The target is a fibrillar collagen NC1 domain-containing protein from Alphaproteobacteria.

Target sequence: MGKAASLDRGLHRRLVDGLYLEAMVMADEARSYFDSGALPEDLAEEPLQRVAFACESLKVTTRLMHIIAWLLSQRAWQRGEIGDAELGEEKYRLGAAAQSDEGLVAAFPFAARSLVEASQELYARVARLQERIDLMLRPDGEERQSPARALMDRLSTSF

Starting minibinder sequence: NELIEKLKKMIEKELEKLAETGPDDKLSEWFEDRMDELLEDFEEIDDDEDLYEKAEKLVRKVFEE

The predicted pose of the binder on its target:
């Protein structure tokens, strides 16, 4: 039950630092791309396509901002600037982000589609990490366990 | 316009979260720029009722989970 079921702070730090670098690079790429007026001229002449592109670009922006804010909070927690109980506060939770419309995005230039897809994947990875931290920091009385602890419990209660 | 007001409230809420968690000012400015562009594009939609309805649906999905 011991260390295999507890939060590995070294692994967590490496994951967070890697995700943070990835998020900052992606944010710089997305900002550069969308600031360039990247929608092809023929699509830009259609008012509905301009709105669709702006909506999807804002969804990408929102995902990355929430991802980066969350990762900064995790780094502050690692440094002891935020306590375990404080992590549950809404301001430290991963912000909600709308999903992109696959049908609309399919008509976008490859660079835009790539940014949409990459930002959604990164958001999902960060959301999964938050869930794992929630489970590892839960009081024992709530009976949720890490996968490793669940396996150990099953082995302990052998048939 | 009720939709535009909802979008502006979303901007304020997200900026408050970001100010508390500490991302730099460039990210906040980028978000505001993207929102301004969306508002400008939406305001350019003609009086065609069908086109306006389709654009409104797209914008409303921005703040759906």
């Amino acid at each position: 039950m011991g260390k295999a079921a507890s939060l590995d702070r070294g692994l967590h730090r490496r994951l967070v630092d890697g995700l943070y670098l990835e998020a900052m690079v992606m944010a710089d790429e997305a900002r550069s791309y969308f600031d360039s007026g990247a929608l092809p001229e023929d699509l830009a002449e259609e008012p509905l396509q301009r709105v669709a592109f702006a909506c999807e670009s804002l969804k990408v922006t929102t995902r990355l901002m929430h991802i980066i804010a969350w990762l900064l909070s995790q780094r502050a927690w690692q440094r002891g600037e935020i306590g375990d109980a404080e992590l549950g506060e809404e301001k430290y939770r991963l912000g909600a982000a709308a999903q992109s419309d696959e049908g609309l995005v399919a008509a976008f230039p490859f660079a835009a589609r790539s940014l949409v897809e990459a930002s959604q994947e990164l958001y999902a990875r960060v959301a999964r990490l938050q869930e794992r931290i929630d489970l590892m920091l839960r009081p024992d009385g709530e009976e949720r366990q890490s996968p490793a602890r669940a396996l150990m419990d099953r082995l302990s209660t052998s048939f | 316009n009720e939709l535009i007001e909802k979008l502006k409230k979303m901007i304020e809420k997200e900026l408050e979260k970001l100010a508390e968690t500490g991302p730099d000012d460039k990210l906040s400015e980028w978000f505001e720029d993207r929102m301004d562009e969306l508002l400008e594009d939406f305001e350019e939609i003609d009086d065609d009722e069908d086109l306006y309805e389709k654009a409104e649906k797209l914008v409303r999905k921005v703040f759906e989970e």

All structures and effects described here are predictions from a structural model, and none has been verified by measurement.

## Candidate 1: E14Y and V62Y

Together, E14Y and V62Y are computed to be strongly unfavorable relative to the starting design, which remains the baseline. In binder helix 1, Y14 trades the glutamate's hydrogen bond to target H66 for packing against T62 and H66. In helix 3, Y62 still meets target L58 and K59 and hydrogen-bonds to T62, but loses the valine's contact with C55. The rings may be too bulky here, although their effects cannot be separated.

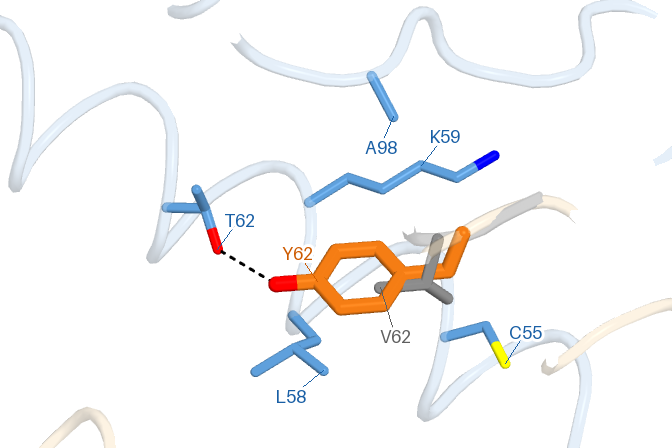
V62Y near target C55, L58, K59 and T62, with the old side chain in gray, the new one in orange and target residues in blue. Throughout, dashed lines are the polar contacts of just the one model drawn; the text counts only contacts that most of the models share.

## Candidate 2: L27W

With L27W, predicted binding is essentially unchanged, and the baseline stands. The leucine, in binder helix 2, rests on target I68, and tryptophan extends this contact to A27 and M65. The site appears to accommodate a larger hydrophobic group without rewarding it.

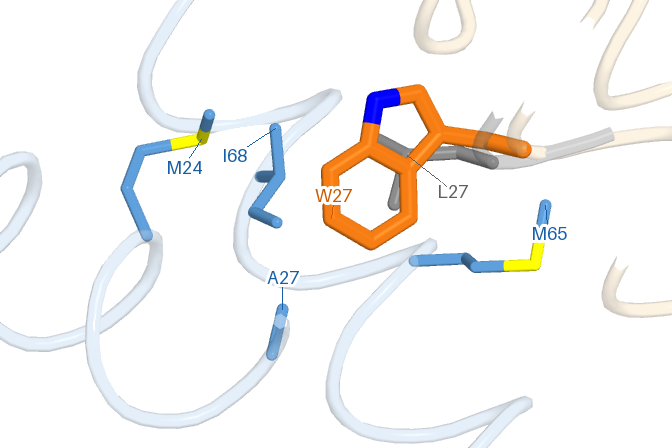
L27W with target M24, A27, M65 and I68.

## Candidate 3: W30N and M35I

The candidate carrying W30N and M35I ranks far lower than the baseline and is discarded. W30, in binder helix 2, lies across target A27, A30, R31, T61 and L64, whereas the small, polar asparagine reaches only R31. Further along the helix, I35 only grazes target L58, against which methionine packs. Losing the broad tryptophan surface is a plausible cause, but either mutation may contribute.

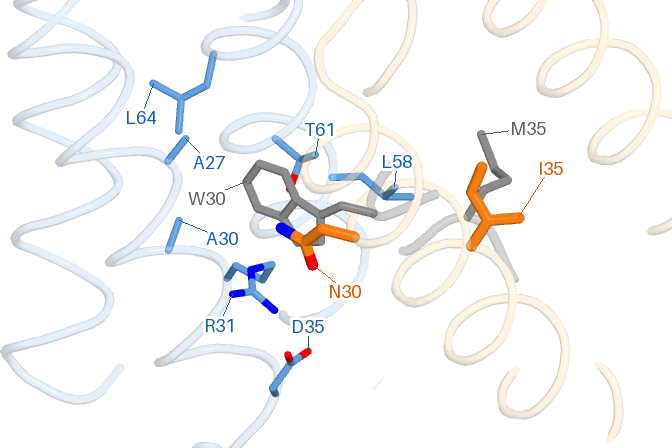
W30N and M35I with target A27, A30, R31, L58, T61 and L64.

## Candidate 4: E20T and K54V

The predicted effect of E20T with K54V is strongly negative, so neither is kept. Binder position 20, in helix 1, has only marginal contact with target K91 before and after, and position 54, in helix 3, stays against target L48. Elsewhere, binder R34 loses its salt bridge to target D35, and packing around target C55 and L58 rearranges. These indirect shifts may matter, since the mutated residues' own contacts do not explain the result.

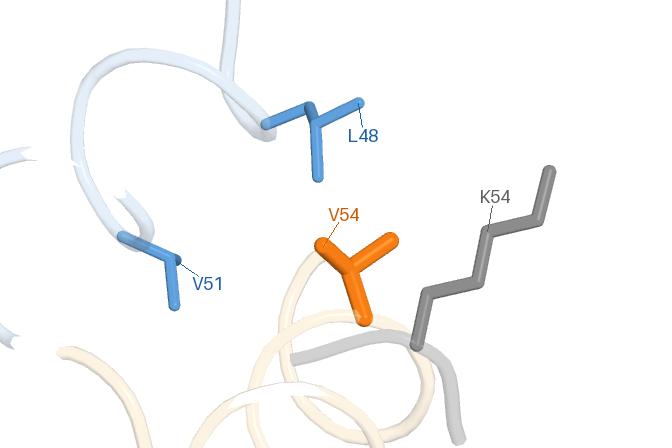
K54V beside target L48 and V51.

## Candidate 5: G22A and D24N

Combining G22A and D24N is predicted to boost binding, and this candidate becomes the baseline. Both lie in the loop between binder helices 1 and 2. A22 loses the glycine's faint contact with target L72, and N24 just brushes target M24, where the aspartate has no steady partner. Nearby, target R31 gains a backbone hydrogen bond with binder K26 and a salt bridge with binder D33. The altered loop may position helix 2 better, although neither mutation can be credited alone.

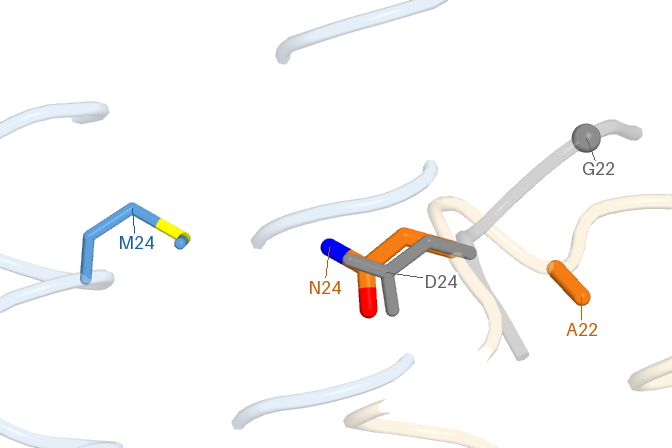
G22A and D24N near target M24, with the old binder superimposed on the new pose.

## Candidate 6: E64S

E64S ranks about level with the baseline and is not adopted. Near the binder's C-terminus, glutamate skims target A97 and A98, and serine skims only A98. So peripheral a position probably contributes little with either side chain.

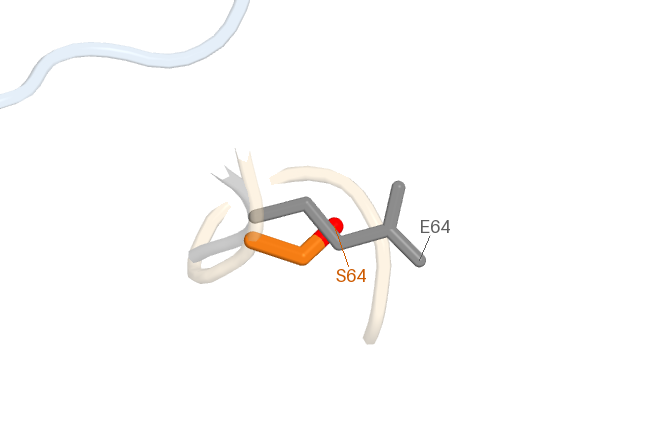
E64S, with no target residue close enough to be drawn.

## Candidate 7: R34Y

R34Y sharply reduces predicted binding, and the arginine is retained. From binder helix 2, R34 packs against target F34 and T61 and forms a salt bridge with D35. Tyrosine preserves the packing and hydrogen-bonds to the backbone of target A30, but cannot supply the charge pair. The hydrogen bond between binder K26 and target R31 also disappears. Arginine probably suits this site because it combines a long aliphatic stem with a positive tip.

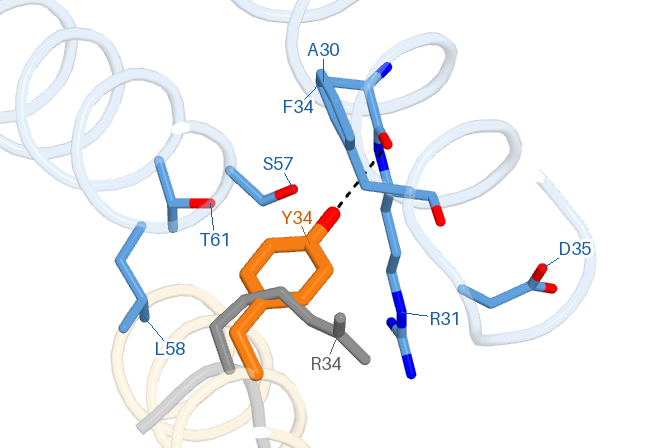
R34Y with target A30, F34, D35 and T61.

## Candidate 8: E44I

E44I is computed to be unfavorable and is dropped. At the end of binder helix 2, the glutamate's salt bridge to target R50 gives way to isoleucine packing against P47 and R50, while binder D41 loses contact with target V51. Nonpolar contact seems a poor substitute for an acidic group beside this arginine.

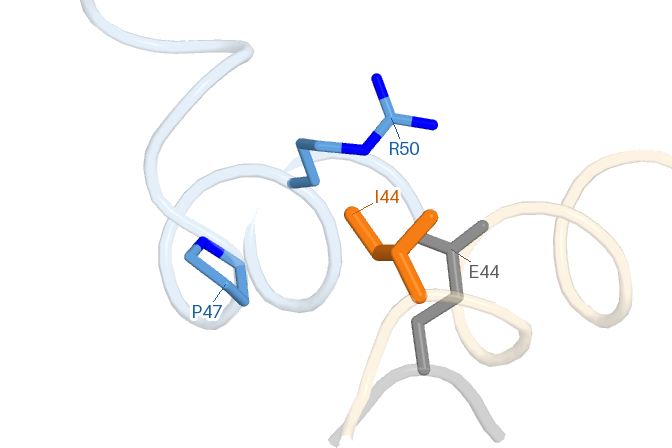
E44I with target P47 and R50.

## Candidate 9: N24S and E44D

For N24S with E44D, the predicted effect is neutral, leaving the baseline in place. In the binder loop, S24 gives up the asparagine's slight contact with target M24. The shorter D44 hardly reaches target R50, and the salt bridge is lost. Set beside E44I, this suggests that a nearby negative charge may suffice without a direct bridge, although N24S could mask a cost.

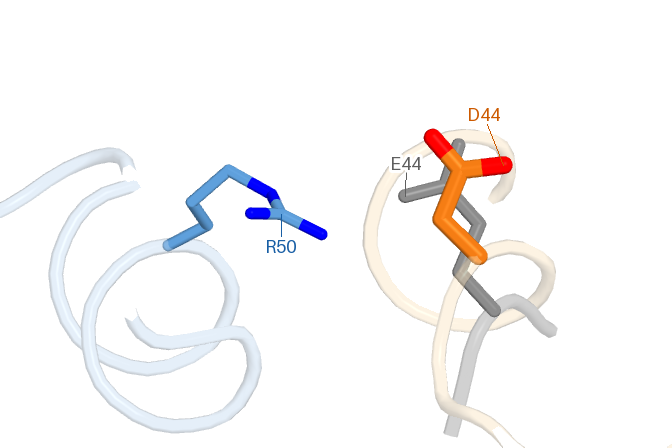
E44D beside target R50.

## Candidate 10: L27E and F31W

The pair L27E and F31W, both in binder helix 2, ranks lower and is not carried forward. E27 forms a salt bridge with target R31 and retains the contact with M65 that leucine makes in this baseline, but leaves I68. W31 keeps the phenylalanine's contacts with target L58 and T61 but loses M65. Binder W30 also separates from target L64, and binder K26 loses its hydrogen bond to R31. The new charge pair apparently fails to offset these losses, for which either mutation could be responsible.

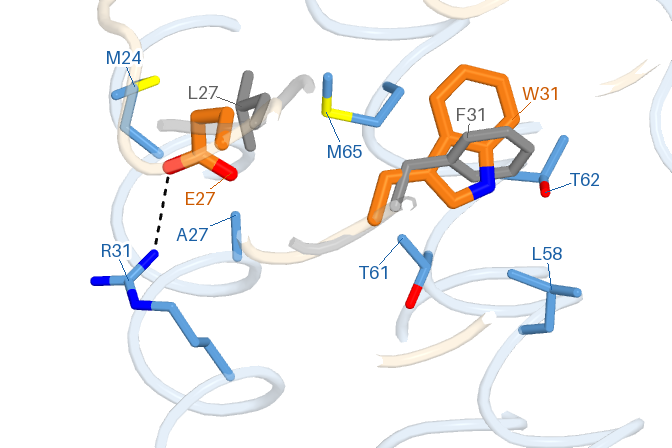
L27E and F31W with target R31, L58, T61 and M65.

## Candidate 11: T21K

With T21K, predicted binding is improved, and the mutation joins G22A and D24N in the baseline. At the end of binder helix 1, threonine packs against target K91, whereas lysine lies only loosely near target H66 and A69. No new salt bridge or hydrogen bond appears, so the contacts leave the gain unexplained.

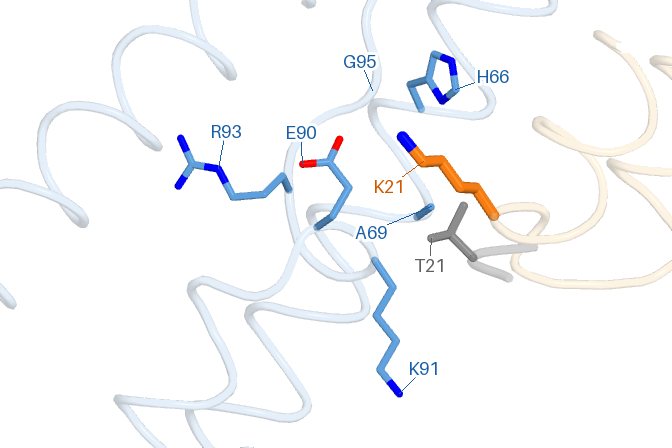
T21K with target H66, A69, E90 and K91.

## Candidate 12: P23K

P23K is predicted to diminish binding, and the baseline keeps its proline. This binder loop residue sits against target A69 and L72, while lysine makes only glancing contact with L72. Target R31 also loses its links to binder K26 and D33. Proline may both cover a small nonpolar patch and stiffen the loop leading into helix 2.

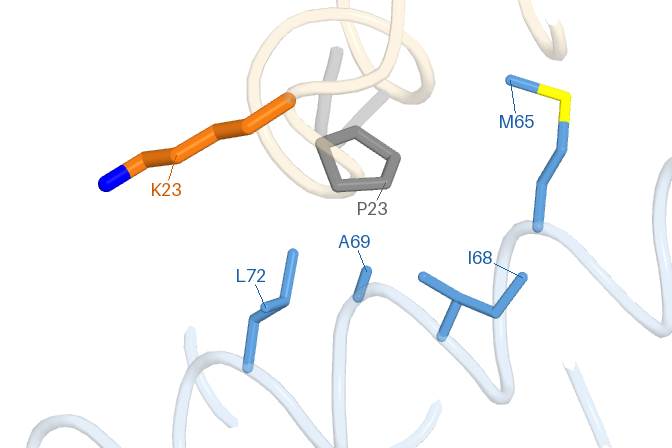
P23K with target M65, I68, A69 and L72.

## Candidate 13: K26Y

K26Y leaves predicted binding about the same and is set aside. Early in binder helix 2, tyrosine preserves the backbone hydrogen bond with target R31 and adds packing against that residue. A bond through the backbone needs no particular side chain, which may explain the tolerance.

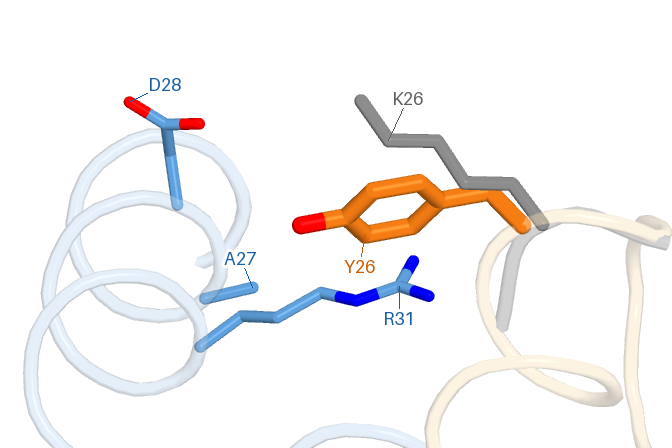
K26Y with target A27, D28 and R31.

## Candidate 14: P23E

The predicted effect of P23E is negative and large, so the baseline holds. Glutamate in the binder loop makes no steady target contact, abandoning the proline's packing on A69 and L72, and the salt bridge between binder D33 and target R31 is lost. Since lysine is also unfavorable, the position appears to prefer a compact, rigid, nonpolar residue over a flexible one of either charge.

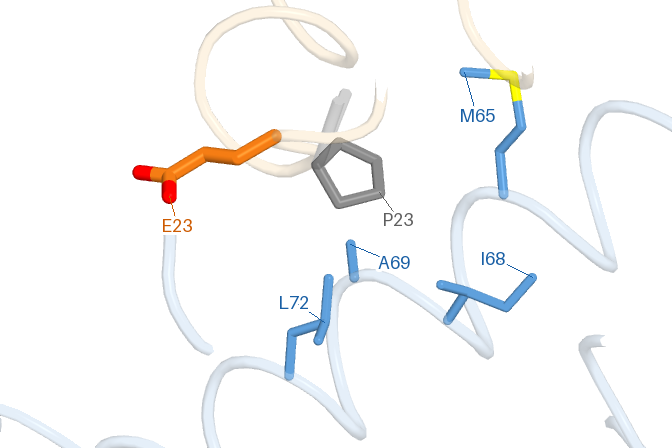
P23E with target M65, I68, A69 and L72.

## Candidate 15: L27I and W30I

Introducing L27I and W30I into binder helix 2 is computed to be unfavorable, and both are discarded. I27 keeps target I68 and adds M65. I30 retains target A27, R31 and T61 but misses A30 and L64, which tryptophan reaches. Target R31 also loses its bonds to binder K26 and D33. As in candidate 3, a smaller residue at position 30 may cover too little surface, though W30 is never changed alone.

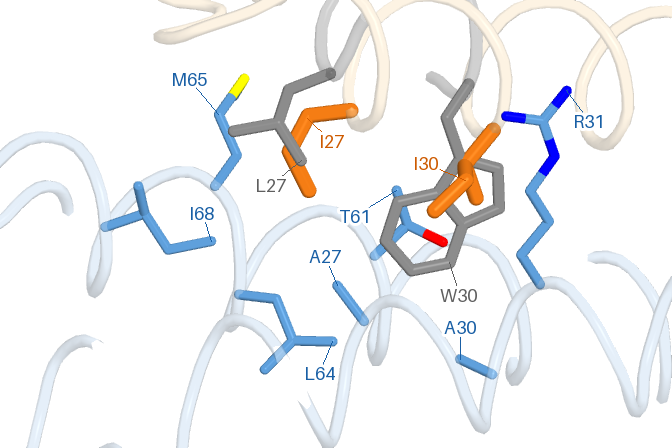
L27I and W30I with target A27, A30, R31, T61, L64, M65 and I68.

## Candidate 16: L27K

L27K ranks much lower than the baseline and is not retained. The lysine still lies against target I68 and also meets M65, while binder P23 loses target A69. Given that tryptophan is tolerated, size is an unlikely cause. More probably, a charge is costly against this hydrophobic patch, which also fits the candidate containing L27E.

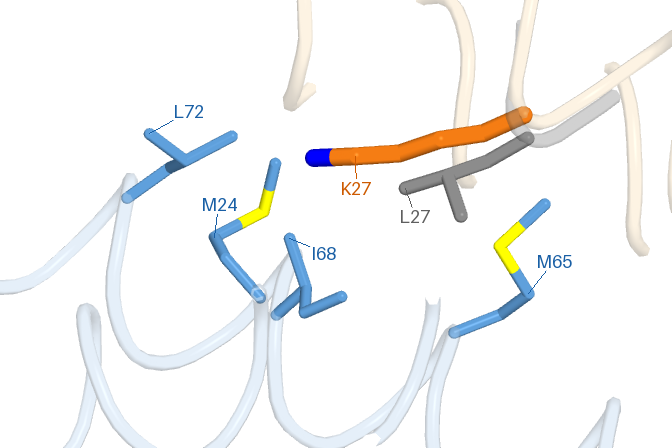
L27K with target M24, M65, I68 and L72.

## Final design and target preferences

The best design overall is candidate 11, which carries T21K, G22A and D24N. It ranks higher than the starting design, and its interface is predicted with confidence.

Final sequence: NELIEKLKKMIEKELEKLAEKAPNDKLSEWFEDRMDELLEDFEEIDDDEDLYEKAEKLVRKVFEE

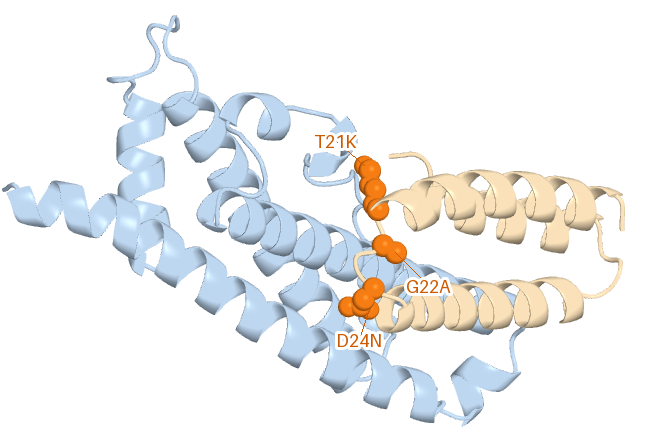
The final complex, with the target in pale blue, the binder in pale orange and side chains that differ from the start as orange spheres.

The predictions favor a hydrophobic strip along the binder's first loop and helix 2: proline at 23 against target A69 and L72, leucine or tryptophan at 27 against I68, and probably a large aromatic at 30 spanning A27, A30, R31, T61 and L64. Binder F31, M35 and L38 continue the strip over target M65, L58, C55 and A54, while L51, L58, V59 and V62 in binder helix 3 cover target L48, V51, A52 and C55. None of these further positions is tested alone.

Around this strip, the model favors complementary charges: arginine at binder position 34 for target D35, an acidic residue at 44 near target R50, and possibly D33 for target R31. The computed gains come from binder positions 21, 22 and 24, which have little direct contact in the final design, whereas the substitutions tried at 26 and 64 make little difference.

The predictions argue against charged residues at binder positions 23 and 27, tyrosine at 34 and isoleucine at 44. Less certainly, because the mutations come in pairs, they disfavor shrinking W30, placing tyrosines at 14 and 62, and combining E20T with K54V.